Interviewer: The target is a bacterial ParE-like toxin domain protein from a type II toxin-antitoxin system.

Target sequence: MWEVRGTARVAKNLKKLQRNIREVVNKGFAVLGQSPFKGKTLKGYSGLRSLAITAPGGEYRIVYTLKPEDKVVLVILVGPREGFYEQLKLLLE

Starting nanobody, numbered sequentially: QVQLVESGGRLVQTGGSLRLSCAASGDTSSIFTMGWFRQAPGKEREFVAAIALYIDKSYYADSVAGRFTISRDNAKNTVALQMNSLKPEDTAIYYCAASNSLNVRSGYAYWGQGTQVTVSS

Computed backbone of the complex, before any changes:
């Protein structure tokens, strides 16, 4: 099992979500701890992966990178599918 | 850069109750989990309880389940441990800990200095 680690941005992302959506996203973090490679690689963003989450009211994405030597999943962004690439560009710029 | 300060440890009788409190200060922006560990003389530090802050889900060691309750206090970045039905084997230094891990199993990077709980016969 891998450690799933967040960032200050992810804390802000989670605070904006309704509780029922946060609970579904939290199950996604558990999935990544068991299956760190399950997310698809993101074209144009070397080393990043995205896990799709179906939740009440829409689709969400968990964006993360891997640190295999430490068995760590580093989550960097959680957000709705709509506007996802705009948020990702702002984060990585 | 996170500082944790525990309070509330004292001497109590078997069967008694005690409430511990832990305040986090500093850069808490990426703290996702807070928990309690304890260490009795001559033993290794052991997990007691944790709370995943953004979903308010609590986790307990089997030895304390049903007797201890971890909760978030009204003040931000403060957690409490309500300890009921105390036994002599609960005697230990209790440490507050914090993690930037989203799963509650490990990754505790920040530790308080501890508060002594002594349960007498």
């Amino acid at each position: 099992m891998w450690e799933v680690r967040g960032t200050a941005r992810v804390a802000k992302n989670l605070k904006k979500l309704q509780r029922n959506i946060r609970e579904v996203v939290n199950k996604g973090f558990a999935v990544l701890g068991q299956s760190p490679f399950k997310g698809k690689t993101l074209k144009g963003y070397s080393g990043l992966r995205s896990l799709a989450i179906t939740a009440p009211g829409g689709e969400y994405r968990i964006v993360y990178t891997l640190k295999p030597e430490d068995k760590v999943v580093l989550v960097i962004l959680v957000g709705p599918r709509e506007g996802f690439y705009e948020q990702l560009k702002l984060l990585l710029e | 850069q996170v500082q944790l300060v525990e309070s509330g440890g004292r001497l109590v009788q078997t069967g008694g109750s005690l409430r511990l409190s832990c305040a986090a200060s500093g850069d808490t922006s990426s703290i996702f989990t807070m928990g309690w560990f304890r260490q009795a003389p001559g033993k290794e530090r052991e997990f007691v309880a944790a709370i995943a802050l953004y979903i308010d889900k609590s986790y307990y060691a089997d030895s304390v389940a049903g007797r201890f309750t971890i909760s978030r206090d009204n003040a931000k970045n403060t957690v409490a441990l309500q300890m009921n039905s105390l036994k002599p084997e609960d005697t230990a230094i209790y440490y507050c800990a914090a993690s930037n891990s989203l799963n509650v199993r490990s990754g505790y990077a920040y530790w308080g200095q501890g508060t002594q709980v002594t349960v007498s016969s």

Designer: All structures and binding changes here are predicted by a computational model, not measured.

Interviewer: What does S101G do in the nanobody's CDR3?

Designer: It ranks far worse than the starting design, our initial baseline. S101 rests against the target's E3 and hydrogen-bonds to it. Glycine removes that hydroxyl and loosens the backbone, and either change could explain why the mutant has no reliably predicted pose.

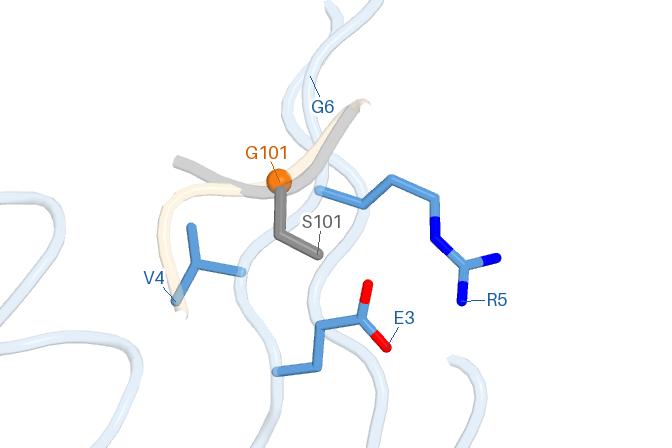
S101G is overlaid on the baseline pose near target E3, V4 and R5, with the old side chain gray, the new one orange and target residues blue. Only one of the repeated predictions is pictured each time, with dashes for its possible hydrogen bonds; the text follows the consensus of the predictions, so the two can differ.

Interviewer: And F32G, in CDR1?

Designer: The predicted effect is strongly negative. The nanobody's F32 covers a largely nonpolar patch formed by target G6, T7, V10, A11 and L14. Glycine would leave it bare, and the binding pose becomes uncertain.

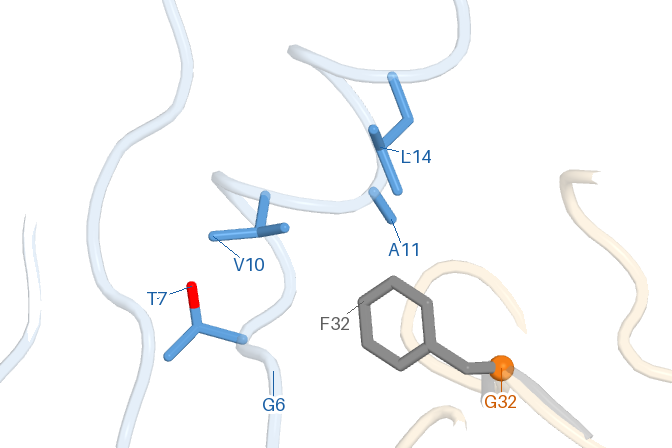
F32G is overlaid on the baseline pose beside target T7, V10, A11 and L14.

Interviewer: How about F32N?

Designer: That ranks far lower too, with no dependable pose. Asparagine is smaller than the ring, and its polar amide probably finds few partners among target V10, A11 and L14.

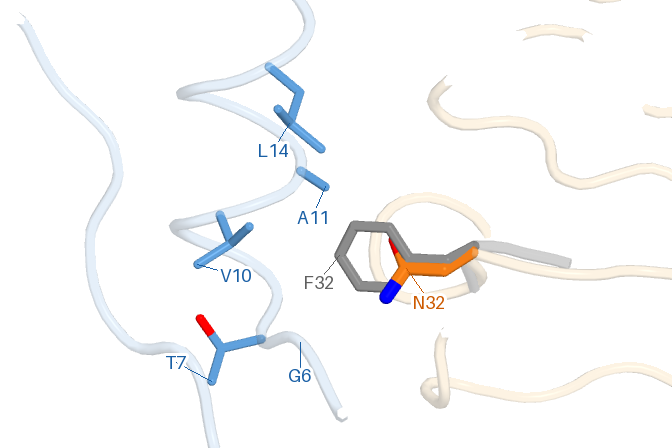
F32N is superimposed on the baseline pose near target V10, A11 and L14.

Interviewer: What happens with F32V?

Designer: It also ranks much worse and cannot be placed with confidence. Valine is hydrophobic but short, so spanning the target from G6 to L14 seems to take the size or flat face of a ring. F32 stays.

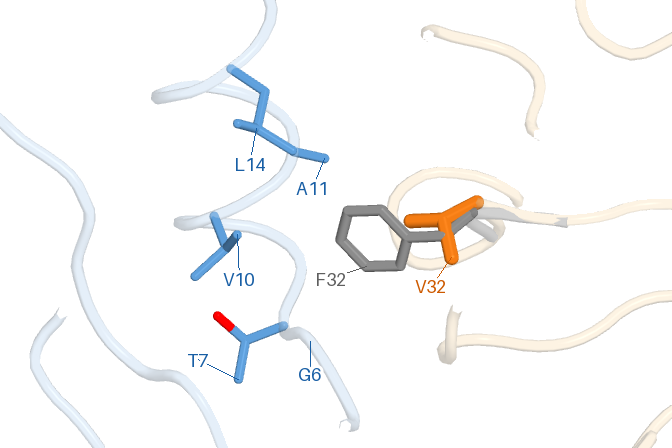
F32V is laid onto the baseline pose alongside target G6, T7, V10, A11 and L14.

Interviewer: What about N103H in CDR3?

Designer: The mutant ranks far below the baseline. N103 touches target V4 and hydrogen-bonds to the backbone of W2 and V4. Histidine's bulkier ring may not reproduce the amide's bonding geometry, though the pose is too uncertain to tell.

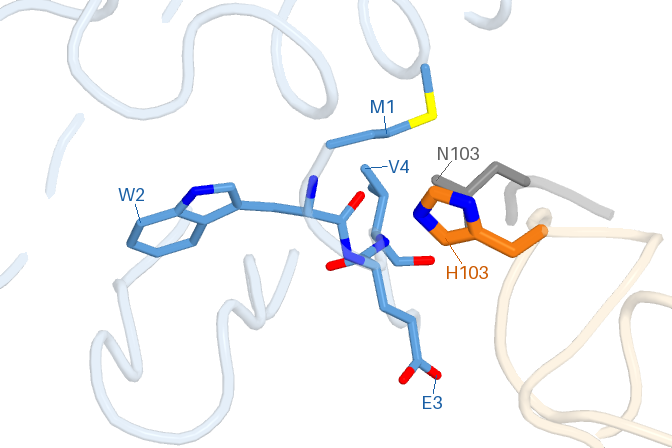
N103H is overlaid on the baseline pose near target W2, E3 and V4.

Interviewer: How does S101Q fare?

Designer: Its predicted effect is heavily negative, and no clear pose emerges. Glutamine can donate hydrogen bonds, but it holds its polar group farther out than serine does, perhaps too far for the close contact with target E3.

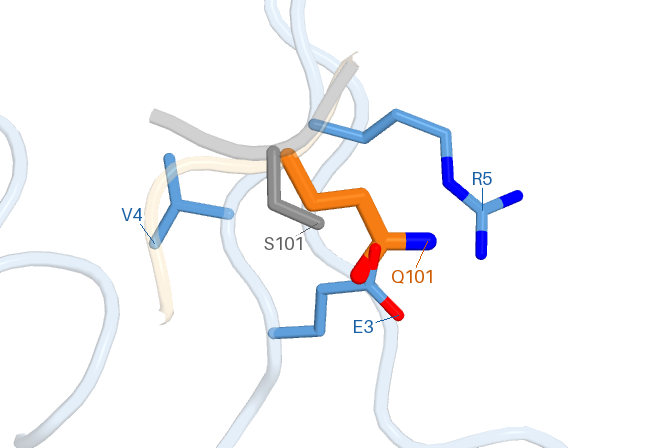
S101Q is superimposed on the baseline pose beside target E3, V4 and R5.

Interviewer: And Y54G, in CDR2?

Designer: It ranks far worse. Y54 lies against target A11, L14 and K15 and makes a backbone hydrogen bond with R22. Glycine gives up the ring's whole contact surface, a plausible reason why the model cannot settle on a pose.

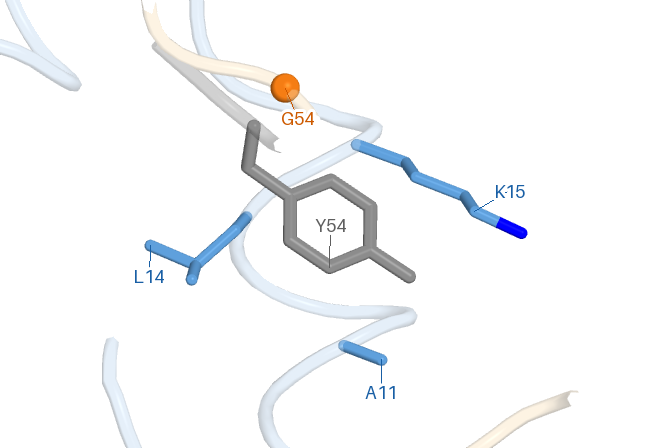
Y54G is laid onto the baseline pose next to target A11, L14 and K15.

Interviewer: What does G107K do in CDR3?

Designer: It ranks better and becomes the baseline. G107 only grazes target E3, while the new lysine sits near target R5, a like charge that would ordinarily repel it. These contacts don't explain the gain. In the new baseline, the nanobody's Y54 lies against target L14, N26 and F29 and hydrogen-bonds to N26.

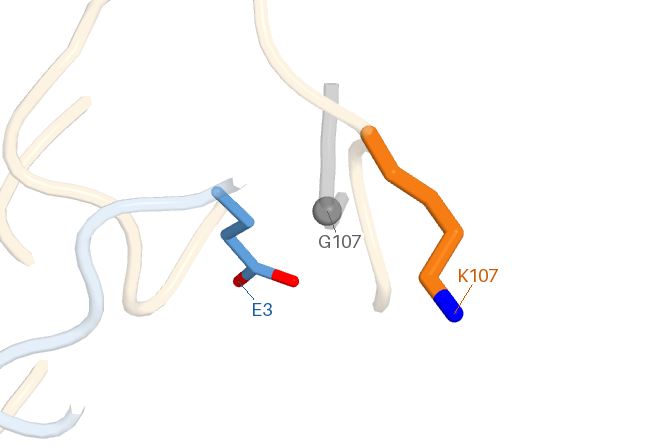
G107K is shown with target E3.

Interviewer: What about I55L+L102I, in CDR2 and CDR3?

Designer: The ranking is essentially unchanged, so neither edit is kept. I55 touches target R22 and N26, whereas L55 touches L14, N26 and F29. I102 retains the backbone hydrogen bond with target V4 and contacts with G6 and F29, but trades packing against V4 and V75 for R5. The nanobody's S30 also loses target T7. The swaps appear to redistribute contacts for no net benefit, and their separate effects are unknown.

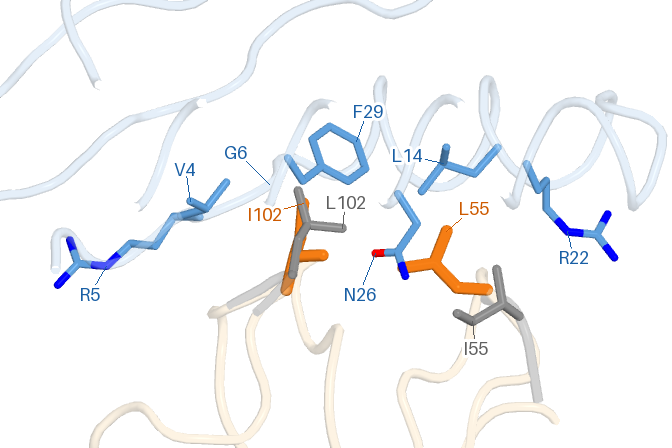
I55L+L102I is shown among target V4, R5, G6, L14, R22, N26 and F29.

Interviewer: How does N103S turn out?

Designer: It ranks much lower, without a trustworthy pose. Serine may be too short to replace the asparagine's hydrogen bonds to the backbone of target W2 and V4. Taken with N103H, this suggests that the amide's reach and shape matter in this version of the loop.

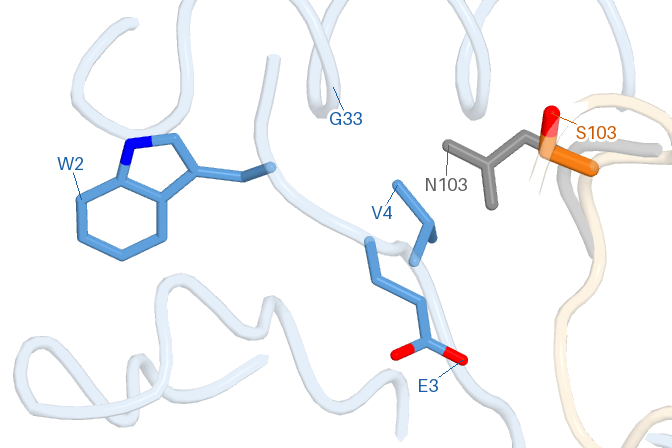
N103S is shown near target W2, E3 and V4.

Interviewer: And S30K, in CDR1?

Designer: The predicted effect is sharply negative. S30 sits against target T7, where a long, charged lysine might crowd the interface or be repelled by this basic target. That is tentative, since the mutant's placement is unresolved.

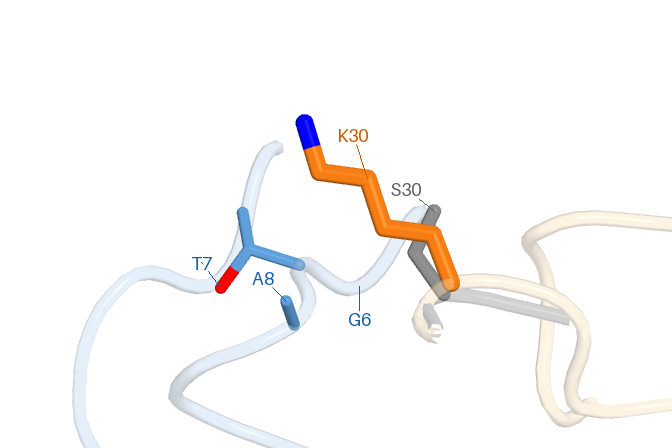
S30K is overlaid on the baseline pose beside target G6, T7 and A8.

Interviewer: What comes of I55N+S106W?

Designer: The pair ranks far worse and yields no reliable pose. Asparagine makes a hydrophobic contact with target R22 and N26 polar, while tryptophan adds a large ring where the nanobody's S106, in CDR3, meets target E3. Either edit, or both, could be responsible.

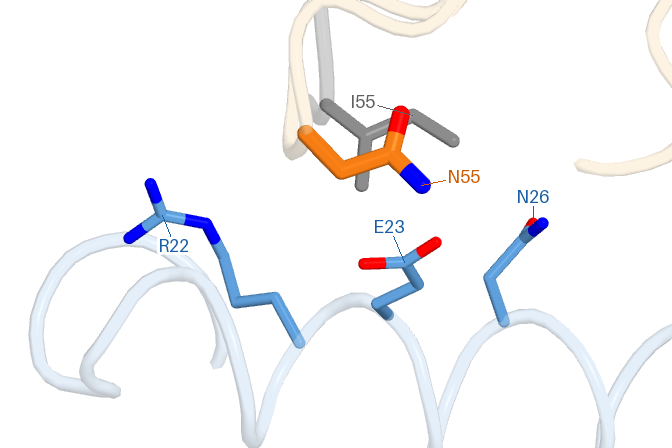
The I55N edit is shown near target R22, E23 and N26.

Interviewer: What does S101R do?

Designer: It ranks far lower, and its pose is uncertain. Arginine could in principle form a salt bridge with target E3, but it is much longer than serine and probably fits that spot poorly.

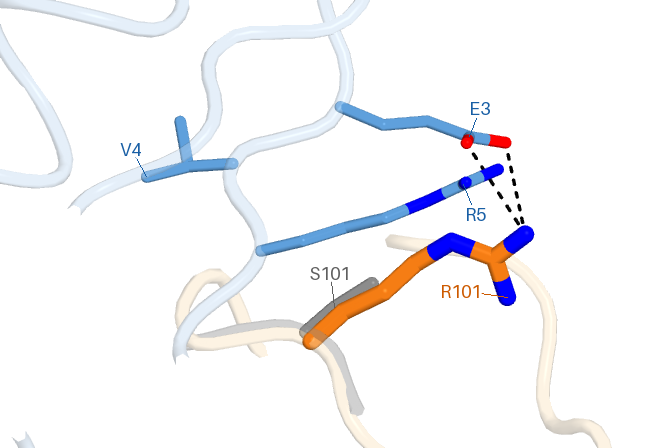
S101R is shown beside target E3, V4 and R5.

Interviewer: And S101F?

Designer: This mutant ranks much worse as well. The ring contacts target E3, R5 and V72, but the hydrogen bond to E3 is gone. Elsewhere, the nanobody's L102 loses target G6 and V75, and its S30 loses T7. With glycine, glutamine and arginine also faring badly, the position seems to need both small size and a hydroxyl.

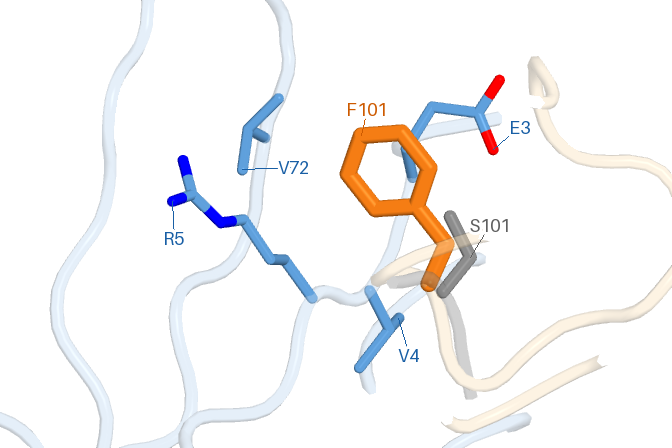
S101F is shown with target E3, V4, R5 and V72.

Interviewer: How does Y54H compare with the baseline?

Designer: It ranks higher and is carried forward alongside G107K. Histidine keeps the contacts with target L14 and N26, including the hydrogen bond to N26, but loses F29 and the backbone bond with R22. The nanobody's V104 gains target E3, while its F32 loses L14 and its L102 loses V75. A compact polar ring may suit this partly polar surface, although the contacts alone don't account for the improvement.

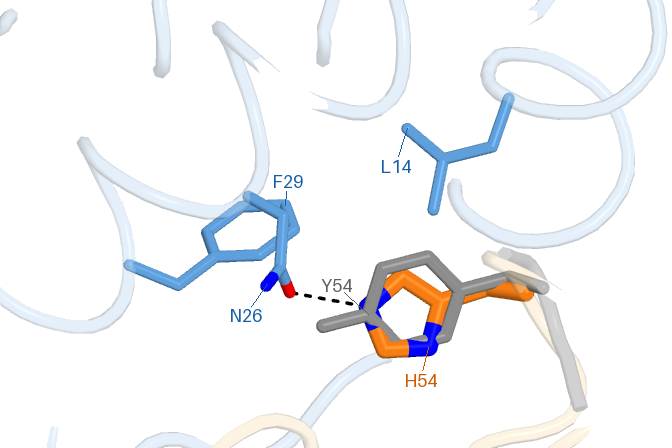
Y54H is shown near target L14, N26 and F29.

Interviewer: What about I55L by itself?

Designer: The predicted effect is negative, so I55 stays. Leucine preserves the backbone hydrogen bond with target R19 and the contacts with E23 and N26, but loses R22. Isoleucine branches closer to the backbone, which may help it meet R22 in this baseline.

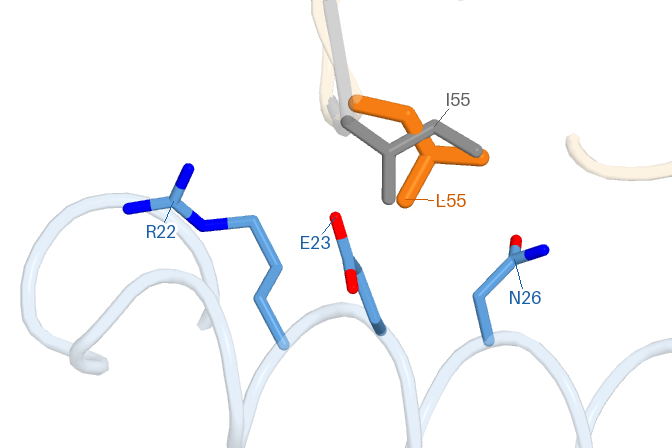
I55L is shown beside target R22, E23 and N26.

Interviewer: And N100H+L102F, both in CDR3?

Designer: Together they rank better, and both join the baseline. H100 keeps the backbone-to-backbone hydrogen bond with target G6 and adds contact with R5. F102 keeps the equivalent bond with V4 and all of leucine's contacts, and also reaches target V10 and V75.

Nearby, the nanobody's S101 gains a hydrogen bond to the target's V4 backbone and its S106 touches E3, while its N103 loses E3 and the bonds to W2 and V4. Fuller hydrophobic packing may contribute to the gain, but neither edit can be credited alone.

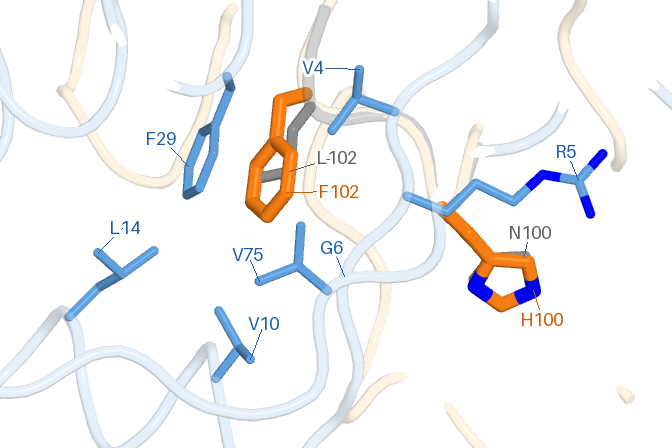
N100H+L102F is shown among target V4, R5, G6, V10, F29 and V75.

Interviewer: What does H54P do?

Designer: It ranks far below the baseline. Proline still touches target L14 and retains the backbone hydrogen bond with R22, which H54 makes again in this baseline. However, it loses both the packing and the hydrogen bond with N26. The nanobody's F102 also loses target V10, and its S106 loses E3. Proline has no polar side chain to offer N26, and its rigidity may distort the loop.

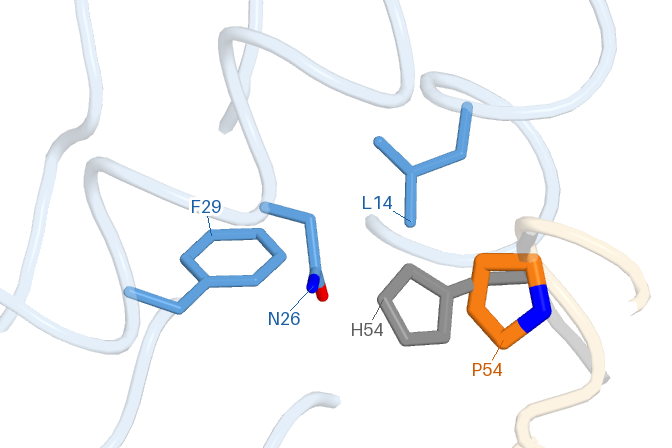
H54P is shown near target L14, N26 and F29.

Interviewer: How does I55L behave with H100 and F102 present?

Designer: It ranks about level, and the baseline stands. Leucine now retains the contacts with target R22, E23 and N26 and the backbone bond with R19, although the nanobody's S106 loses target E3. Keeping R22 may be why the earlier penalty disappears.

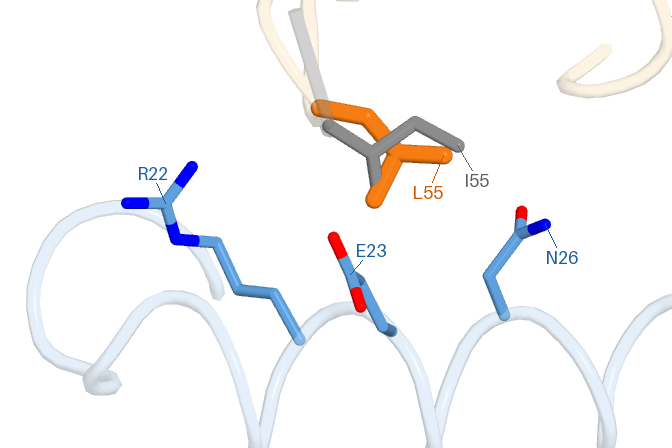
I55L is shown with target R22, E23 and N26.

Interviewer: Which design comes out best overall?

Designer: The one carrying Y54H+N100H+L102F+G107K. It ranks far better than the starting nanobody, and its interface is predicted with confidence.

Final sequence: QVQLVESGGRLVQTGGSLRLSCAASGDTSSIFTMGWFRQAPGKEREFVAAIALHIDKSYYADSVAGRFTISRDNAKNTVALQMNSLKPEDTAIYYCAASHSFNVRSKYAYWGQGTQVTVSS

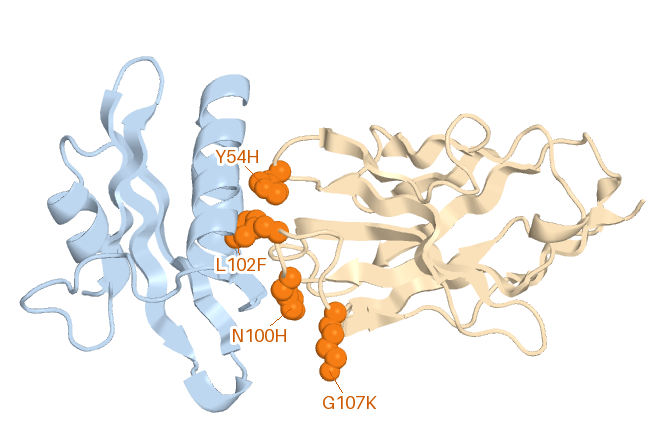
The final complex has the target in pale blue, the nanobody in pale orange and the side chains that differ from the start as orange spheres.

Interviewer: What does this target want from a binder?

Designer: The predictions favor a CDR3 that pairs with the target's backbone, position 100 with G6 and position 102 with V4. They favor histidine at 100 together with phenylalanine at 102, whose ring reaches target V4, V10, F29 and V75. Between them, a small serine at 101 suits target E3. Asparagine is the safest choice at 103, though its early hydrogen bonds are absent from the final model. Lysine at 107 is favored without a clear structural reason.

In CDR1, they favor serine at 30 against target T7 and a large hydrophobic ring at 32 over G6, T7, V10 and A11. In CDR2, they favor a polar ring at 54 that touches target L14 and hydrogen-bonds to N26, and a branched hydrophobic residue at 55 against R22, E23 and N26. The nanobody's D56 adds a salt bridge with target R19, though no mutant tests it.

The edits to avoid, on these predictions, are shrinking the nanobody's F32, replacing S101 with glycine or something larger, and putting lysine at 30, glycine or proline at 54, or histidine or serine at 103.